User: The target is a bacterial GYD family protein.

Target sequence: MAVYFITETNTREAMLTVKEAPARSGGVPDLARKHGLEILEWFFTTGEFDFIMKVESPDEESVAVFAMALRRSGNVTVSVLKAYEPSAWAELVGRL

Starting minibinder: SVVTITVEGTRATIDYGNLRIFLQYMRDSNSLWVSVFRVGPDDPDDEELLWRVWADREDLEEAISELDEDVRRYILEAAERLEARNQ

In silico complex, binder last:
């Protein structure tokens, strides 16, 4: 299992119903479960994106499929970030 | 009469007859999403959403009050275990 951050930004159309966004999020946990992901935390945010979740996934393909499933709603654009703990990151940097 | 409650990380699943009840615990707000599905007889992946709620942990009992008594007990047990694991 590896950790990813997934960001969502509402489309212009989705912003017309932004008051409903928290309720719309109710399907996200079920979708994650069906794709083998565990949601660890999530937040609605200000700035560059509107929503972020921290998830664990068995592989990159599961995250990619989950992200495509999120995009299919037409309500969001989606970005995926693979996360590294500080010790793992230090190891990668040490290979330079 | 057989019920299975599985708690893993931030999630719990209750299998009870032809119902599958899924709980997602939200640590940041101490709240839960609760989804009740009917499971198809021939395919365990065939789930039909019957009911869903999002509630703070402290309001959960009231939020699920319209559900059957046995179902409410199982949900509250699963929620308690989730809260204990994620404090």
């Amino acid at each position: 299992m590896a950790v990813y951050f997934i960001t969502e930004t509402n489309t212009r159309e989705a912003m017309l119903t932004v008051k409903e966004a928290p309720a719309r999020s109710g399907g996200v946990p079920d979708l994650a479960r069906k794709h083998g992901l565990e949601i660890l935390e999530w937040f609605f945010t200000t700035g560059e994106f509107d929503f972020i979740m921290k998830v664990e996934s068995p592989d990159e393909e599961s995250v990619a499929v989950f992200a495509m499933a999120l995009r299919r709603s037409g309500n969001v654009t989606v970005s995926v970030l693979k996360a590294y703990e500080p010790s793992a990151w230090a190891e990668l940097v040490g290979r330079l | 009469s057989v019920v299975t409650i599985t708690v893993e990380g931030t999630r719990a699943t209750i299998d009870y007859g032809n119902l599958r009840i899924f709980l997602q615990y939200m640590r940041d707000s101490n709240s839960l999403w609760v989804s009740v599905f009917r499971v198809g007889p021939d395919d365990p992946d065939d789930e039909e959403l019957l009911w869903r709620v999002w509630a703070d942990r402290e309001d959960l009992e009231e939020a699920i009050s319209e559900l059957d008594e046995d179902v409410r007990r199982y949900i509250l047990e699963a929620a308690e275990r989730l809260e204990a694991r994620n404090q």

Model: The structures and binding effects discussed here are all predicted, not measured.

User: What happens with lysine in place of the binder's Arg27 and histidine in place of Phe37?

Model: This mutant is predicted to impair binding severely. Loop residue Arg27 only grazes target Leu40 and Glu41, while strand residue Phe37 rests against target Asp30. The mutant has no reliable pose, and neither change can be singled out.

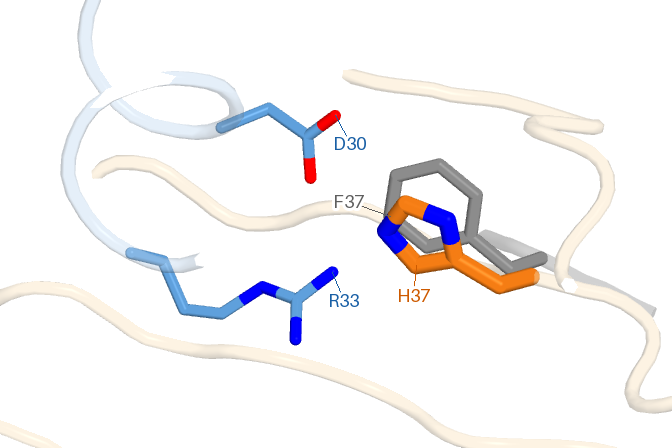
Histidine in place of Phe37 near target Asp30 and Arg33, with the old side chain gray, the new one orange and target residues blue. Dashes in these pictures mark polar contacts in a single prediction; only those that persist from model to model count as bonds in the text.

User: And aspartate in place of Glu47?

Model: That is expected to reduce affinity sharply. Glu47 forms salt bridges from its strand to Arg33 and Lys34 on a target helix. Aspartate keeps the charge but is one carbon shorter, so it may fall short, though its placement is uncertain.

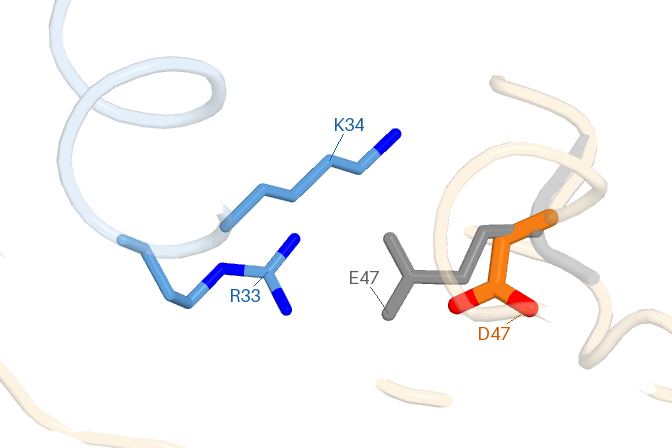
Aspartate in place of Glu47, overlaid on the earlier pose, with target Arg33 and Lys34.

User: What about serine in place of Asp28 and tyrosine in place of Trp33?

Model: The pair is predicted to improve binding and becomes the running best. Asp28 sat in a loop near the like-charged target Glu41; neutral serine packs against that residue instead. On a strand, Trp33 lay against target Ala23, Gly26 and Trp42. Tyrosine contacts target Gly26, Pro29 and Asp30, hydrogen bonding to Asp30 and the Gly26 backbone. Less repulsion, the new bonds or both may outweigh the salt bridges lost elsewhere.

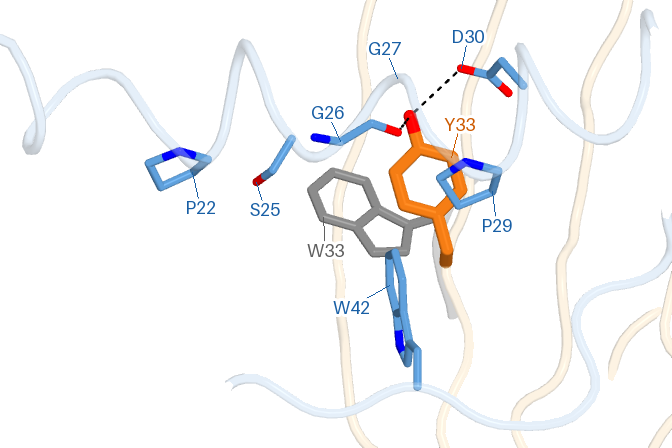
Tyrosine in place of Trp33, with target Gly26, Pro29, Asp30 and Trp42.

User: Arginine in place of Glu8?

Model: It is predicted to be tolerated, without displacing the running best. Glu8 has no stable target contact from its loop, and arginine only brushes target Glu38, probably too lightly for the charge reversal to matter.

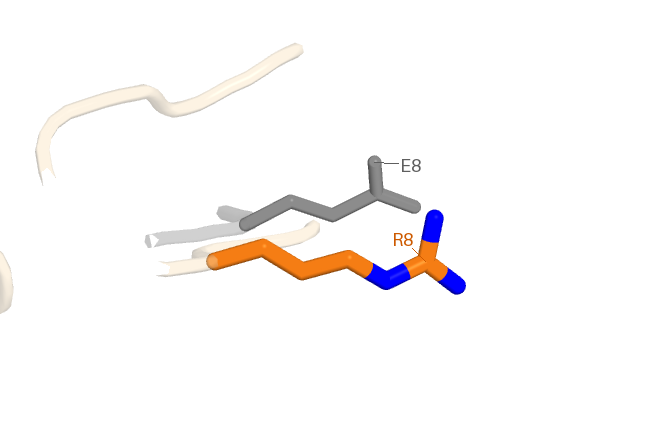
Arginine in place of Glu8, with no target residue near enough to draw.

User: Phenylalanine in place of Met26, with tyrosine in place of Phe37?

Model: Together they are expected to reduce affinity. Phe26 lies against target Ile39 and Trp42 as methionine did, and Tyr37 adds a hydrogen bond to target Asp30. However, the binder's Phe22 and Gln24 lose contact with target Pro29, so the bulkier side chains may disturb the neighboring fit.

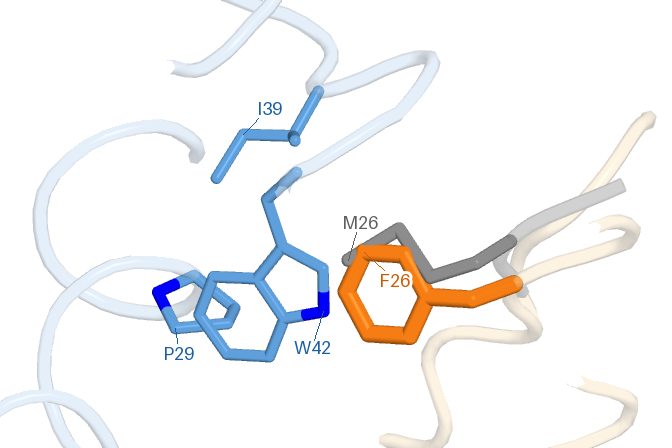
Phenylalanine in place of Met26, with target Pro29, Ile39 and Trp42.

User: How does arginine in place of Phe37 fare?

Model: It is predicted to be damaging, and no dependable pose emerges. Arginine could in principle pair with target Asp30, but it gives up the ring's nonpolar surface and may be repelled by target Arg33.

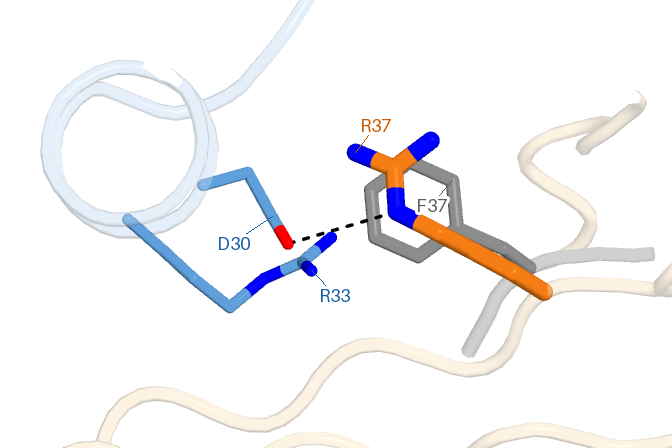
Arginine in place of Phe37, with target Asp30 and Arg33.

User: Glycine in place of Ser28 and glutamine in place of Ser35?

Model: Affinity is expected to be greatly reduced. Ser28 touches target Glu41, and Ser35 hydrogen bonds to target Asp30. Glycine might loosen the loop, or glutamine might crowd the helix, but the pose is too uncertain to tell.

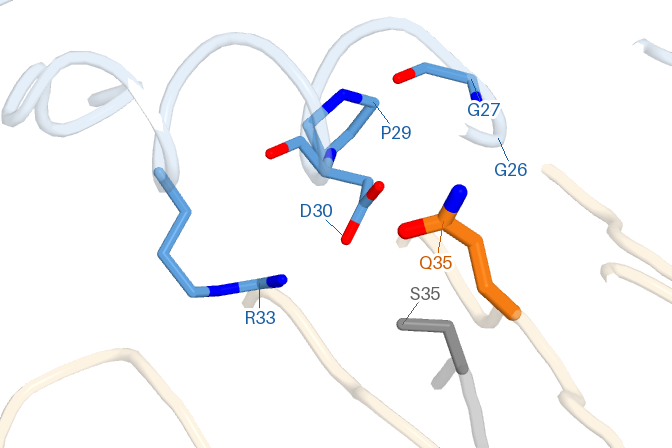
Glutamine in place of Ser35, with target Pro29, Asp30 and Arg33.

User: Histidine in place of both Phe22 and Gln24?

Model: Predicted binding is about unchanged, so the running best stays. Along this strand, Phe22 contacts target Pro29 and Arg33; His22 keeps Arg33 and hydrogen bonds to it. His24 still touches target Pro29 but lacks glutamine's bond to the target's Ile39 backbone. Gains and losses may cancel.

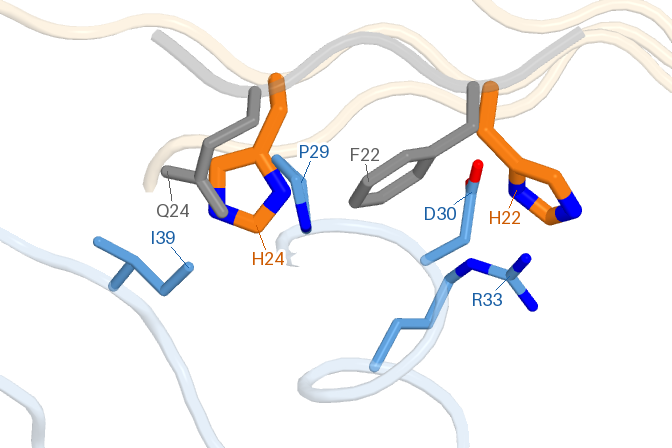
Histidines in place of Phe22 and Gln24, with target Pro29, Arg33 and Ile39.

User: Serine in place of Tyr33 and tryptophan in place of Arg52?

Model: These changes are predicted to impair binding, with no trustworthy pose. Serine is probably too small to reproduce tyrosine's packing and bonds along the target helix. Tryptophan also replaces a side chain that touched target Gly26 and bonded to the target's Ala23 backbone, so either could be responsible.

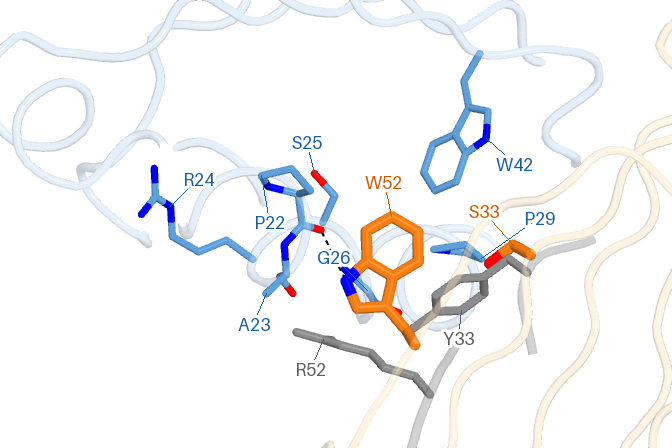
Tryptophan in place of Arg52 and serine in place of Tyr33, with target Ala23, Gly26 and Pro29.

User: Lysine in place of Met26 and serine in place of Phe37?

Model: The mutant is predicted to be highly damaging and cannot be placed reliably. Lysine puts a charge where methionine met the nonpolar target Ile39 and Trp42, and serine removes the ring over target Asp30. Either could cost useful packing.

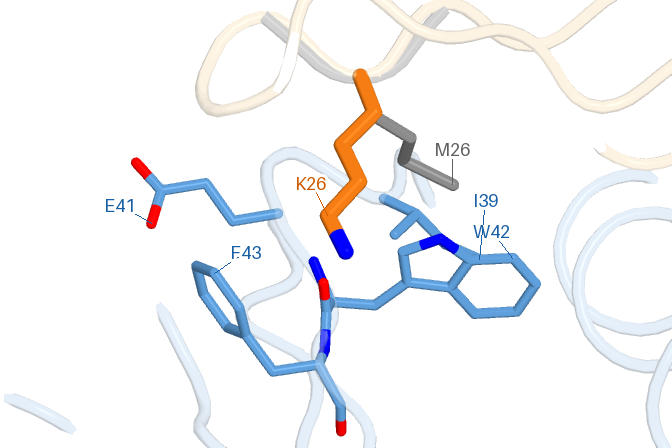
Lysine in place of Met26, overlaid on the earlier pose, with target Ile39, Glu41 and Trp42.

User: Glutamine in place of Met26, with leucine in place of Arg52?

Model: Both together are predicted to be tolerated, though not carried forward. Gln26 loses target Ile39 but touches target Glu41 and Trp42, bonding to the latter's backbone, which suggests a neutral polar group can suit this strand edge. Leu52 gives up the bond to target Ala23 and merely skims target Gly27.

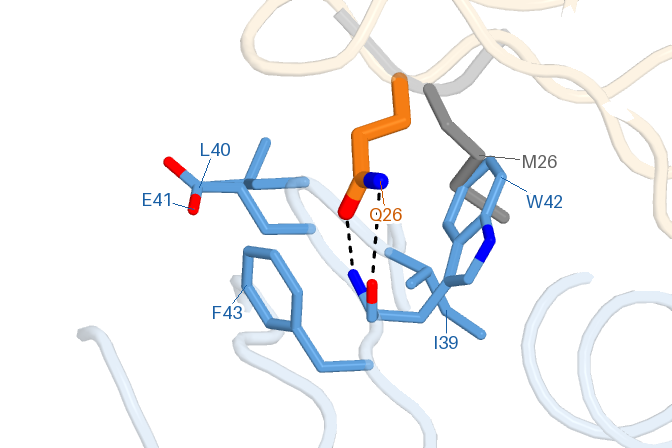
Glutamine in place of Met26, with target Ile39, Glu41 and Trp42.

User: Phenylalanine in place of Arg11 and glutamine in place of Phe37?

Model: This combination is expected to reduce affinity, and its pose is unresolved. Phenylalanine cannot make arginine's hydrogen bond to the target's Leu37 backbone, while glutamine puts a polar group where a ring met target Asp30. Their effects cannot be separated.

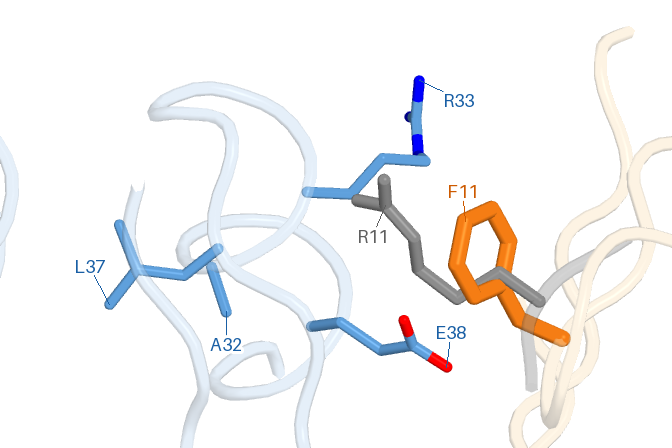
Phenylalanine in place of Arg11, with target Arg33, Leu37 and Glu38.

User: Leucine in place of Phe37?

Model: Little change in affinity is expected, and Phe37 stays. Leucine only grazes target Asp30 and Arg33, and the binder's Tyr33 loses target Gly26. Since every mutant with a more polar residue here is predicted to impair binding, nonpolar character may matter more than the ring.

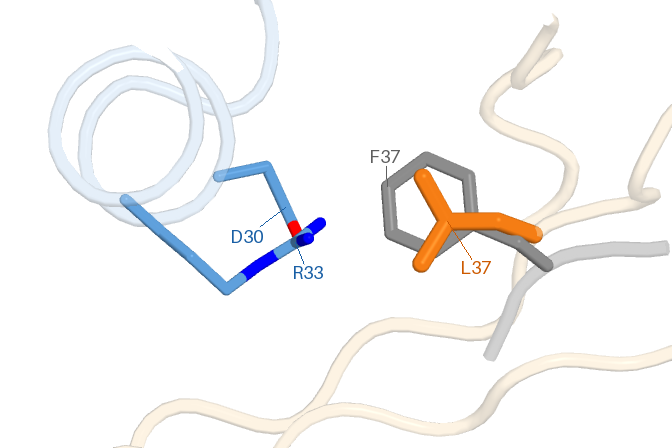
Leucine in place of Phe37, with target Asp30 and Arg33.

User: Tryptophan in place of Phe22 and arginine in place of Gln24?

Model: They are predicted to impair binding heavily, leaving no credible pose. Both original residues fit against target Pro29, and Gln24 bonds to the target's Ile39 backbone. Histidines were accommodated here, so excess bulk, or added charge near target Arg33, is a plausible cause.

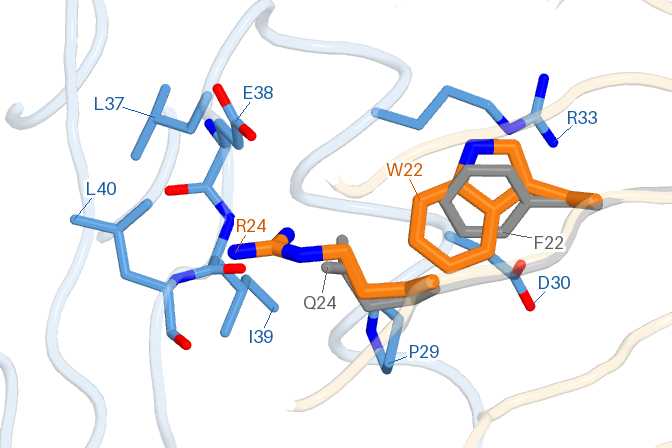
Tryptophan in place of Phe22 and arginine in place of Gln24, overlaid on the earlier pose, with target Pro29, Arg33 and Ile39.

User: Tryptophan back in place of Tyr33, with aspartate in place of Glu47?

Model: The pair is predicted to be damaging. Trp33 covers target Ser25, Gly26, Pro29 and Trp42 but lacks tyrosine's hydrogen bonds, and Asp47 loses the salt bridge to target Arg33. New bridges, from binder Asp45 to target Lys34 and binder Arg52 to target Asp30, apparently do not compensate.

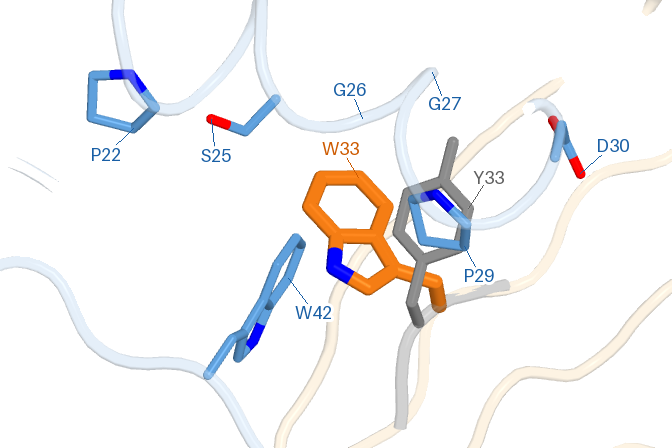
Tryptophan in place of Tyr33, with target Gly26, Pro29, Asp30 and Trp42.

User: Methionine in place of Arg11?

Model: This change is expected to enhance affinity and joins the running best. The strand residue trades a hydrogen bond to the target's Leu37 backbone for packing against target Glu38. A flexible, uncharged chain may simply fit better beside glutamate's carbon stem.

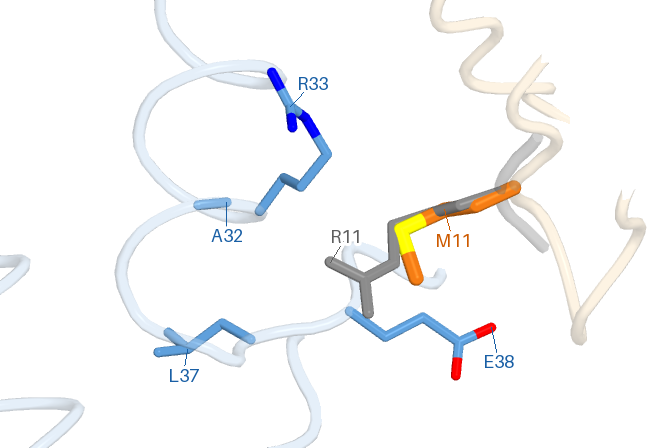
Methionine in place of Arg11, with target Arg33, Leu37 and Glu38.

User: Lysine in place of Gly9 and isoleucine in place of Thr13?

Model: The mutant is predicted to be strongly advantageous and becomes the running best. Gly9 hardly touched target Glu38. From that loop, Lys9 makes a backbone hydrogen bond to it, lies against target Glu38, Leu40 and Glu56, and forms a salt bridge with Glu56. On the adjoining strand, Ile13 meets target Arg33, where threonine had no lasting contact. Both extend the interface, so either may contribute.

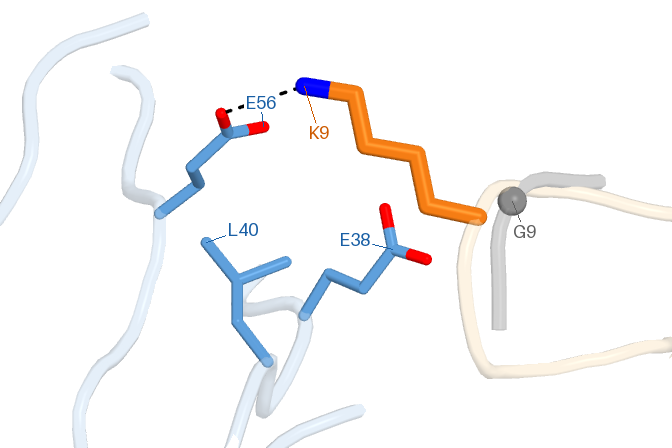
Lysine in place of Gly9, with target Glu38, Leu40 and Glu56.

User: Arginine in place of Glu8 now, with threonine in place of Val53?

Model: Predicted affinity hardly moves, and neither change is kept. Arg8 turns a like-charge encounter with target Glu38 into a salt bridge, while neither residue at position 53 steadily touches the target. The contacts do not explain the lack of gain.

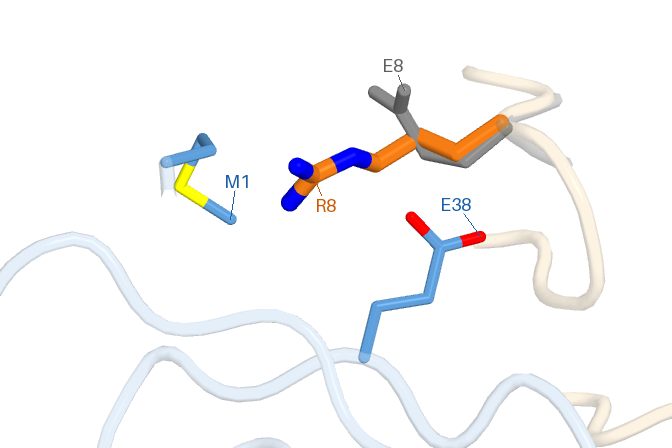
Arginine in place of Glu8, with target Met1 and Glu38.

User: Lysine in place of Arg52?

Model: It is predicted to be tolerated, and the running best stands. Arg52 now only skims target Ala23, Gly26 and Gly27, and lysine just brushes target Ser25, so the position appears peripheral.

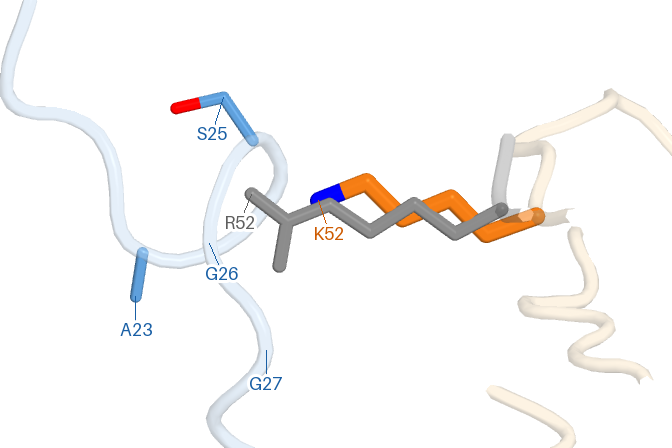
Lysine in place of Arg52, with target Ala23, Ser25, Gly26 and Gly27.

User: Which design is best overall?

Model: The one carrying Lys9, Met11, Ile13, Ser28 and Tyr33. It is predicted to improve binding greatly over the start, with a confidently modelled interface.

Its sequence: SVVTITVEKTMAIIDYGNLRIFLQYMRSSNSLYVSVFRVGPDDPDDEELLWRVWADREDLEEAISELDEDVRRYILEAAERLEARNQ

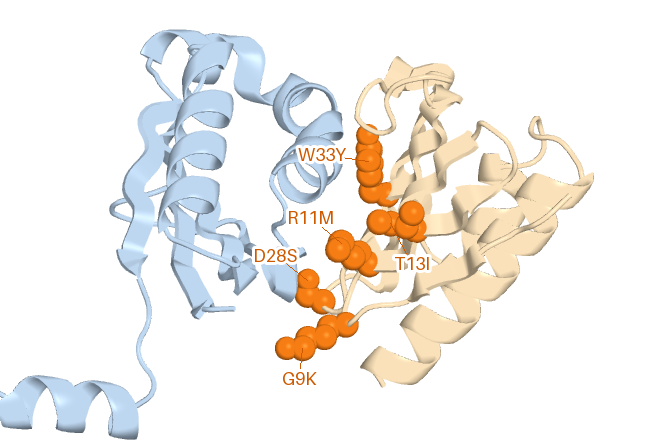
The final complex, with the target pale blue, the binder pale orange and side chains that differ from the start as orange spheres.

User: What does this target want from a binder?

Model: Along the target's Glu38 to Trp42 strand, the predictions favor hydrogen bonds from binder Lys9, Thr10 and Gln24, with lysine's positive tip reaching target Glu56. They favor methionine at binder position 11, methionine or glutamine at 26 against target Trp42, and a small neutral residue at 28 near target Glu41.

Against the target's Gly26 to Lys34 helix, they favor packing from binder Ile13, Phe22 and Trp54, hydroxyls from Tyr33 and Ser35 for target Asp30, a nonpolar residue at 37, and glutamate's reach at 47 for target Arg33 and Lys34. Binder positions 8 and 52 look more permissive.

They argue against shortening Glu47 or putting arginine at 37. Less firmly, because those changes came in pairs, they disfavor other polar residues at 37, lysine at 26, and enlarging the side chains at 22, 24 and 35.